Nanobody binding at a mixed nonpolar and charged site on PhnH

The site posed the problem of covering greasy side chains while accommodating the charged groups among them, since a charge taken out of water is costly unless it finds a partner. The target was PhnH, a subunit of alpha-D-ribose 1-methylphosphonate 5-triphosphate synthase from an unclassified Variovorax, and the binder was a 120-residue nanobody. Every structure and binding outcome here was computed, and none was measured. Numbering is sequential along each chain and follows no antibody scheme.

Target sequence: MSAVLSDLGLAWEHPVHGAQQTFRVLLAAMSHPGRVYSLPPAAIAGVQPPSVSDGHAMSIAATVSLLTLLDAESSVHFAGPQDASALAGYFRFHCGVRTVSLDQSQFAYGRGSHVDGESCERMQQGSDTAPQDGATLVLDVDGLAMHAQKGEVQVLRARGPGVQTQSVLSVRGSLPALWRWRAQQGDAFPRGIDLLLCSGDHVAAIPRSTLLALETPPCI

Starting binder: DVQLVESGGGLVQAGGSLGLSCAASGTIFNVDNVGWYRQAPGKQREMVATSFPGDFAIYADSAKGRFTISRDNAKNTVYLQMNSLKPEDTAVYYCNYMERPRPFRRKGYWGQGTQVTVSS

Structure prediction before any mutation:
Amino acid sequence: MSAVLSDLGLAWEHPVHGAQQTFRVLLAAMSHPGRVYSLPPAAIAGVQPPSVSDGHAMSIAATVSLLTLLDAESSVHFAGPQDASALAGYFRFHCGVRTVSLDQSQFAYGRGSHVDGESCERMQQGSDTAPQDGATLVLDVDGLAMHAQKGEVQVLRARGPGVQTQSVLSVRGSLPALWRWRAQQGDAFPRGIDLLLCSGDHVAAIPRSTLLALETPPCI
Amino acid sequence: DVQLVESGGGLVQAGGSLGLSCAASGTIFNVDNVGWYRQAPGKQREMVATSFPGDFAIYADSAKGRFTISRDNAKNTVYLQMNSLKPEDTAVYYCNYMERPRPFRRKGYWGQGTQVTVSS
């Protein structure tokens, strides 16, 4: 019994304060698409993300973001092979959220290596009269940088609301097919999904209103 | 307690122009976007134009090049200038304000609509 509880992971030491600090970061990220924000110590204090048997864990940024966003009135889907039940247990215990299929969820979580454009297309897109029904994807990736990077990364150029001319975001650890799908969604507004990218204690948001162009990574 | 009132609709011949306006009363915090939508008889309501803070706008393909959305923040008013009107533009036009009270959650406010009729 106690060994099982110690393996579930911990939420905030001070839940109201942790949620409030995380909330402010998420609002800033949504308002300035493509910018990378660090979570302050108060946003992560006491949080231990759920652990899995093969050493993989949800990032601290994704953990506190979902702790902030999910509640008993929400639904979530955890994409991925064997760790979904541990993640579902953690968020049911701390948030009371229901776990549902991808096509019925308001929020989805996945690692960048597991989520492609076909998965995104199956998420709820909303409608012109109810665009708020469009889902949010929280995506754990291996790296985020606000400049073009070399190597196996996706370089994104963003424009639109909250972007002063153009911003650059490099994403390590995501599937190219996801970005090909997302870059073609500019004509779908107000339908679509919102993206929250997480890496370590960093976040960046790409709302459905953001226009993306894909770039070949620069040469070495 | 937010009320949206559209005006400026009417009957116009094909090729003509109309200007719509929408006045908002009350305060909406954390406005994500404001826009114009339309609903033709027997069809679902669809987005026509959306304006974001910072003067960025998104238009439906059917409106690009013909319609212009603009705002006067001091008057809490959003406008839609419609040029080169076609019979297919006949619809009730609705003003929409989209609030974002929490990250990744949105709430919409709608006016009662104004009729635009384009005769051939």

In the starting model, the binder's CDR3 laid P103 against target F23, L26 and L27, and set F104 among target M30, L69, T136, D194 and L196. CDR2 covered a second patch around target P161 and F189, while the framework met target D128, T129 and P190. Each mutant was made from the current lead, initially this binder.

The combination I58T, R102D and R105F was predicted to render the binder far less potent. Binder I58 had rested on target F189, while R102 had touched target F23 and hydrogen-bonded to the T68 backbone. Binder R105 had hydrogen-bonded to target S74, which a phenylalanine side chain cannot do. The mutant could not be placed reliably, and no single mutation could be blamed.

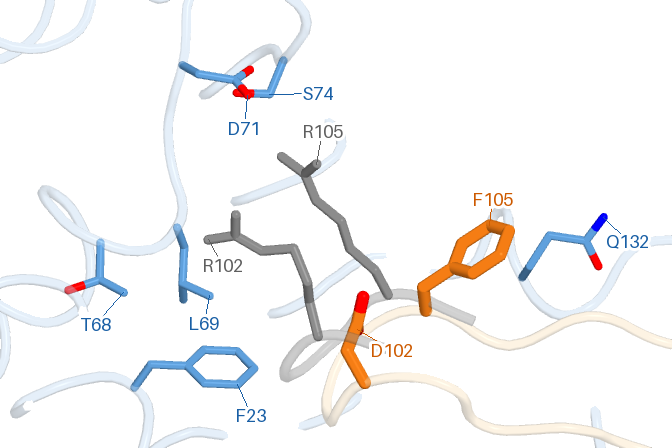
R102D and R105F are shown near target F23, T68 and S74, with old side chains gray, new ones orange and target residues blue. Each close-up shows one of several predicted models, with close polar atoms joined by dashes; the text follows the consensus of the predictions, so the two can differ.

Relative to the current lead, I28T probably bound far worse. This CDR1 residue had made no consistent contact with the target, so the contacts did not explain why threonine left the binding mode uncertain.

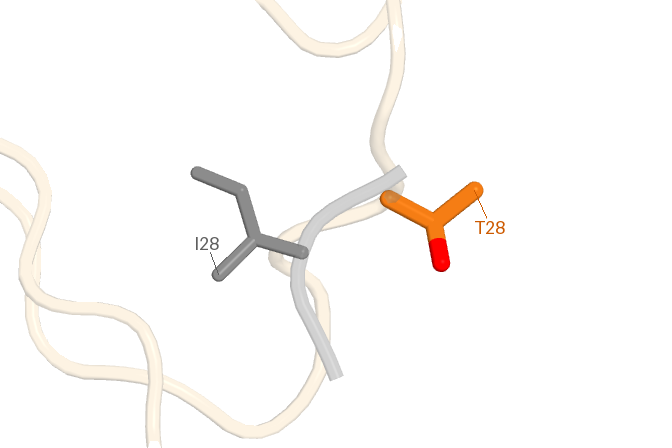
I28T is laid onto the earlier pose, with no target residue close enough to draw.

For the mutant carrying I58N, F104V and R105K, predicted affinity was far lower. No dependable complex emerged. Valine may have underfilled the space between target M30, L69 and L196, but the binder side chains facing target F189 and S74 had changed too.

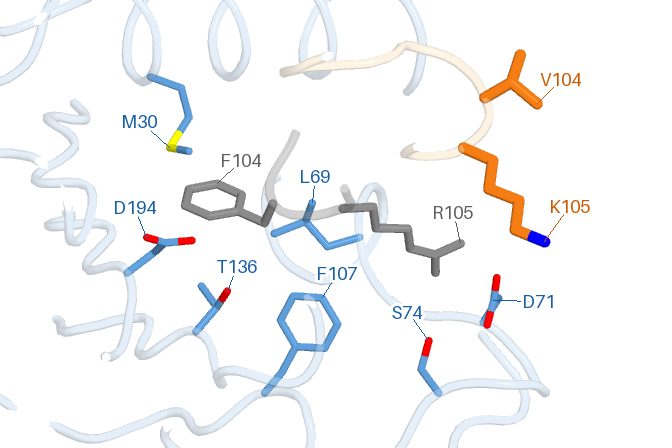
F104V and R105K are laid onto the earlier pose near target M30, L69 and S74.

The bottom line on F56L was much poorer predicted binding. The CDR2 phenylalanine had lain against target G160 and P161, and with leucine the binder found no convincing position. A flat ring plausibly suited this glycine-proline loop better than a branched chain did.

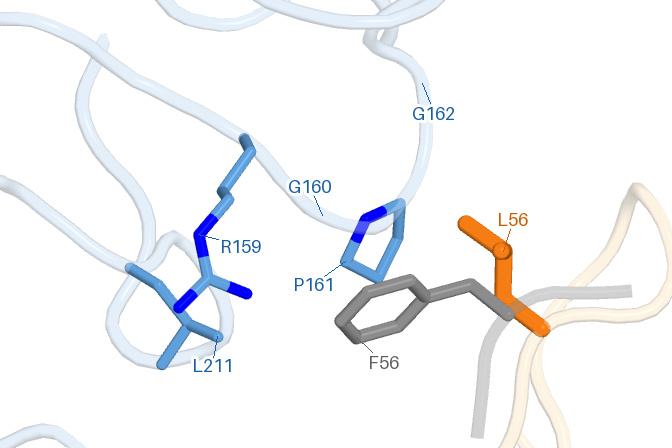
F56L is shown beside target R159, G160, P161 and L211.

With I58E, the binder was expected to bind much less tightly. A carboxylate replaced the hydrocarbon that had covered target F189, and the pose became unreliable. Negative charge probably gained too little beside that ring to repay its removal from water.

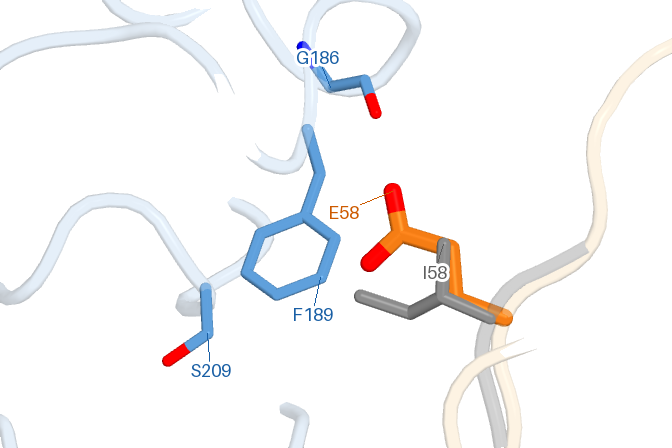
I58E is laid onto the earlier pose near target G186, F189 and S209.

Together, F52D, F104R and R106Q rendered the binder far less potent in the prediction. Binder F52 had contacted target P161, F189 and S209, F104 had occupied a largely nonpolar pocket, and R106 had formed a salt bridge with target D194. Two rings became charges and an ion pair was removed, any of which could explain the lack of a credible complex.

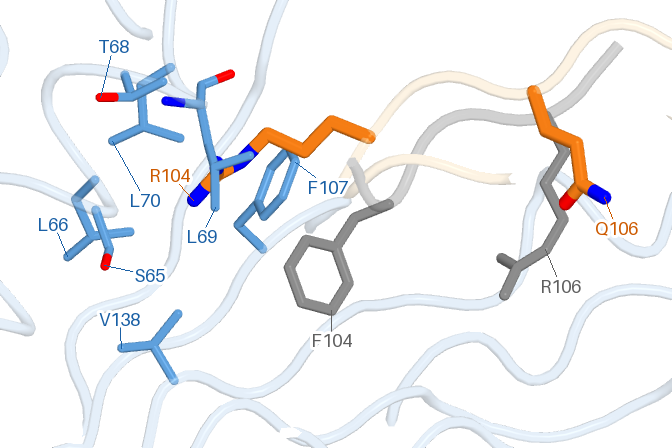
F104R and R106Q are laid onto the earlier pose near target L66, L69 and F107.

Relative to the current lead, I58R probably bound about the same, and it was not carried forward. Arginine kept the contact with target F189, reached L211 and hydrogen-bonded to the backbones of G186 and S209. Its long hydrocarbon stem apparently stood in for isoleucine, while the new bonds may only have offset the cost of partly burying its charge.

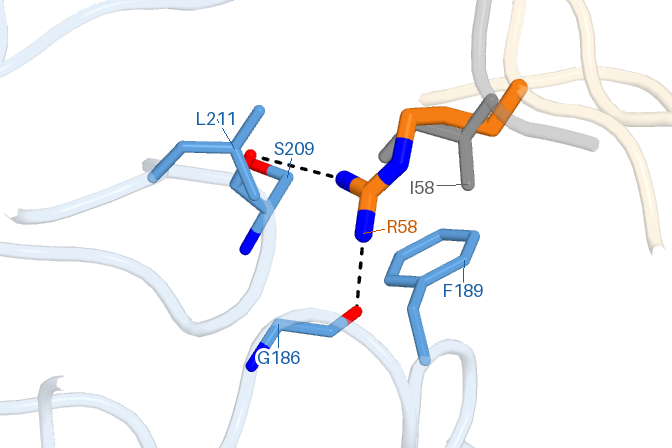
I58R is shown with target G186, F189, S209 and L211.

For F52N, F56Y and P103L combined, computed affinity was far lower, with no trustworthy placement. The mutations removed a ring from target F189, added a hydroxyl near target G160 and P161, and replaced the rigid proline lying on the target's F23 helix. Lost packing or a looser CDR3 could have contributed, but the effects were not separable.

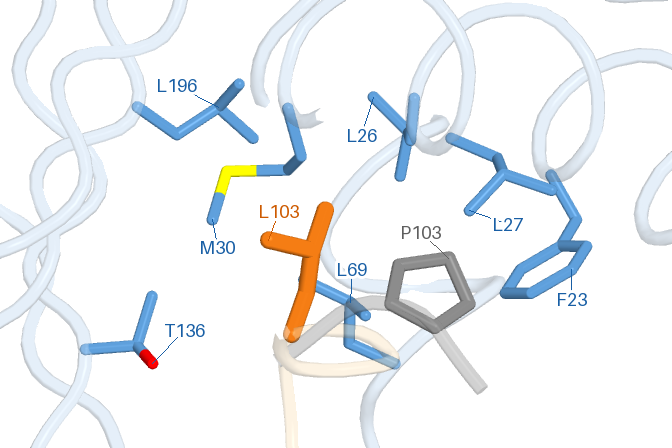
P103L is shown near target F23, L26, L27 and M30.

The verdict on F52Y, P101E and F104N was much poorer modelled binding, and the binder's position was unresolved. Binder P101 had only grazed target F23, whereas F52 and F104 had been well engaged. A small amide seemed ill suited to target M30, L69 and L196, though the added hydroxyl or acid could also have mattered.

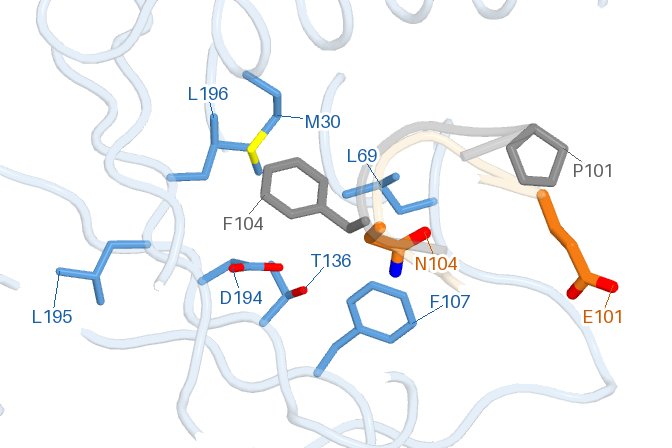
F104N and P101E are shown with target M30, L69, D194 and L196.

With R100M, the binder was expected to bind more tightly, and this mutant became the current lead. Both side chains at this CDR3 position rested against target M30. Methionine may have offered similar packing without bringing a charge to a nonpolar neighbor.

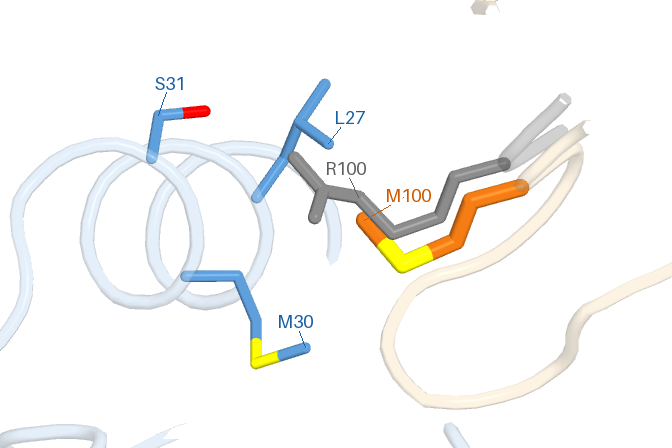
R100M is shown beside target L27, M30 and S31.

Adding R106S was predicted to render the binder far less potent. In the current lead, R106 touched target Q132 and paired with D194, despite the nearby positive charge of target R208. Serine held no consistent contact, and the binder shifted. Its M98 and M100 left target P131 and M30, respectively, while its R102 approached target Q132 and R208. The salt bridge had probably helped hold CDR3 in place.

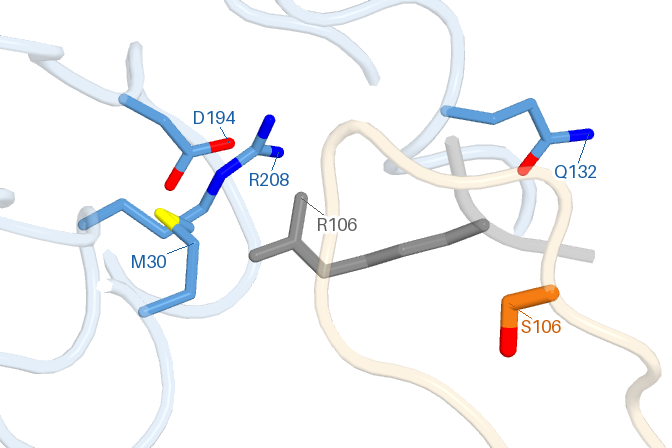
R106S is shown with target Q132, D194 and R208.

Relative to the current lead, T50E probably bound far worse. The small CDR2 threonine had sat against target F189, and glutamate gave no reliable arrangement. As at binder position 58, an acid appeared unwelcome beside that ring, although extra length may also have caused crowding.

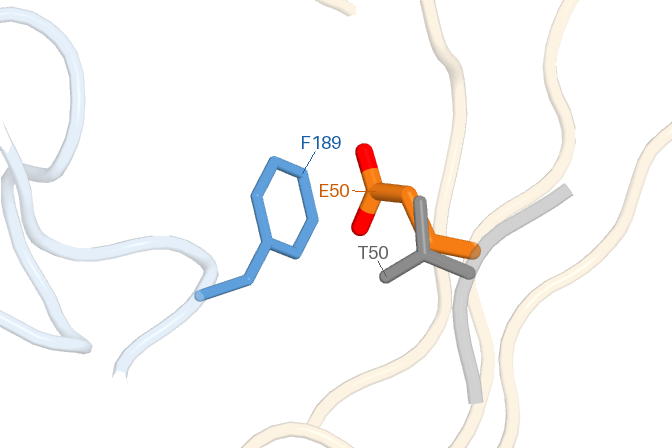
T50E is shown beside target F189.

For the mutant with N33M, F56I and F104M, predicted affinity was far lower, and the pose was uncertain. Binder N33, in CDR1, had only brushed target F189. The other mutations kept nonpolar side chains facing target P161 and the L69 pocket but gave up both rings. Shape may therefore have mattered beyond greasiness, though no mutation was isolated.

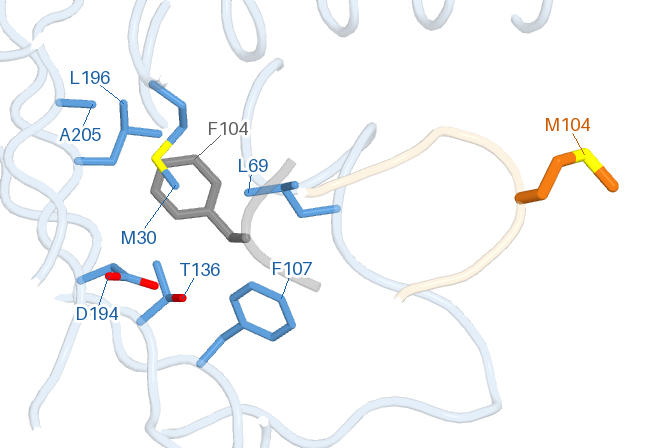
F104M is laid onto the earlier pose among target M30, L69, L196 and A205.

The bottom line on R106Q alone was much poorer predicted binding. Glutamine only skimmed target Q132 and lost the salt bridge to D194. The binder moved, its M100 trading target M30 for F23 and its R102 leaving target F23 and T68. Taken with the serine result, this suggested that polarity could not replace arginine's charge and reach.

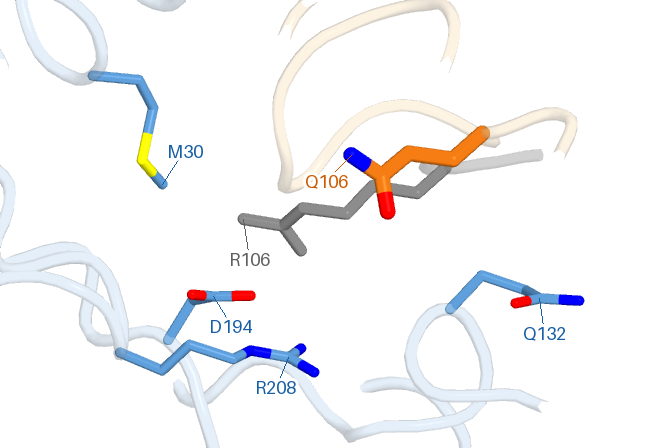
R106Q is shown with target M30, Q132, D194 and R208.

With F56W, F104Y and R105L, the binder was expected to bind much less tightly, and no clear binding mode emerged. A larger ring faced target G160 and P161, a hydroxyl was added to the pocket residue, and leucine replaced an arginine that lay on target F107 in the current lead. Crowding or a buried hydroxyl were possible causes.

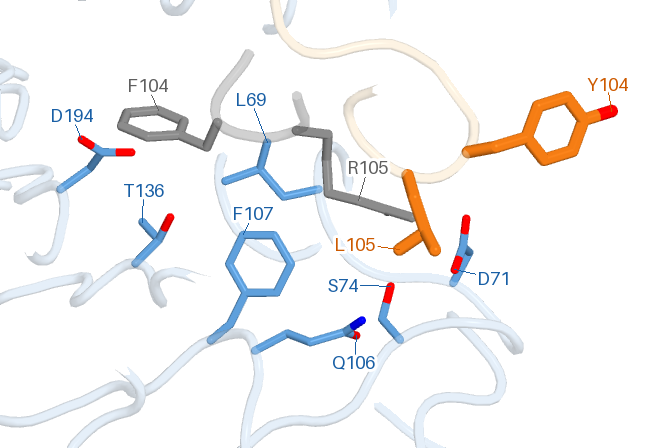
F104Y and R105L are laid onto the earlier pose near target L69, S74, F107 and D194.

The combination I58F, P101I and R102G was predicted to render the binder more potent, and all three were kept. Binder F58 retained target F189 and added S209 and L211, plausibly because a ring covered more surface. Binder I101 made no lasting contact where proline had grazed target F23. Binder G102 only brushed target F23 and L27, giving up arginine's hydrogen bond to the target T68 backbone and its salt bridge, present in the current lead, with target D71. Elsewhere, binder D61 no longer sat near the like charge of target D187, binder M98 moved from target P131 to Q132, and binder M100 left target M30. The gain could be credited only to the three mutations together.

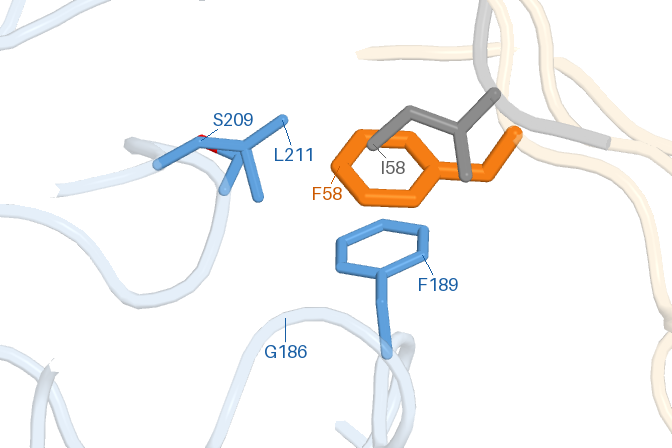
I58F is shown with target G186, F189, S209 and L211.

The best design overall carried I58F, R100M, P101I and R102G. It was predicted to bind far better than the starting nanobody, with a confidently modelled interface.

Final binder: DVQLVESGGGLVQAGGSLGLSCAASGTIFNVDNVGWYRQAPGKQREMVATSFPGDFAFYADSAKGRFTISRDNAKNTVYLQMNSLKPEDTAVYYCNYMEMIGPFRRKGYWGQGTQVTVSS

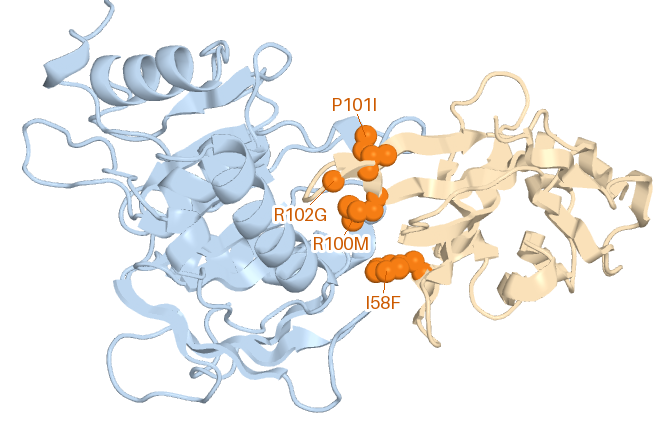
The final complex is shown with the target pale blue, the binder pale orange and the side chains changed from the start as orange spheres.

The predictions favored a binder that covered both nonpolar patches and paired R106 with target D194. In CDR3, that meant keeping P103 on the target's F23 helix and F104 in the M30, L69 and L196 pocket, although both were changed only alongside other mutations. Methionine was preferred to arginine at binder position 100, and the polar contacts of R102 were dispensable in the company of F58 and I101. In CDR2, the favored arrangement was a small T50 with phenylalanines at 52, 56 and 58, spread over target P161, F189, S209 and L211. The clearest things to avoid in the binder were glutamate at 50 or 58, leucine in place of the ring at 56, neutral polar residues at 106, and threonine at 28, despite that position's lack of steady target contact.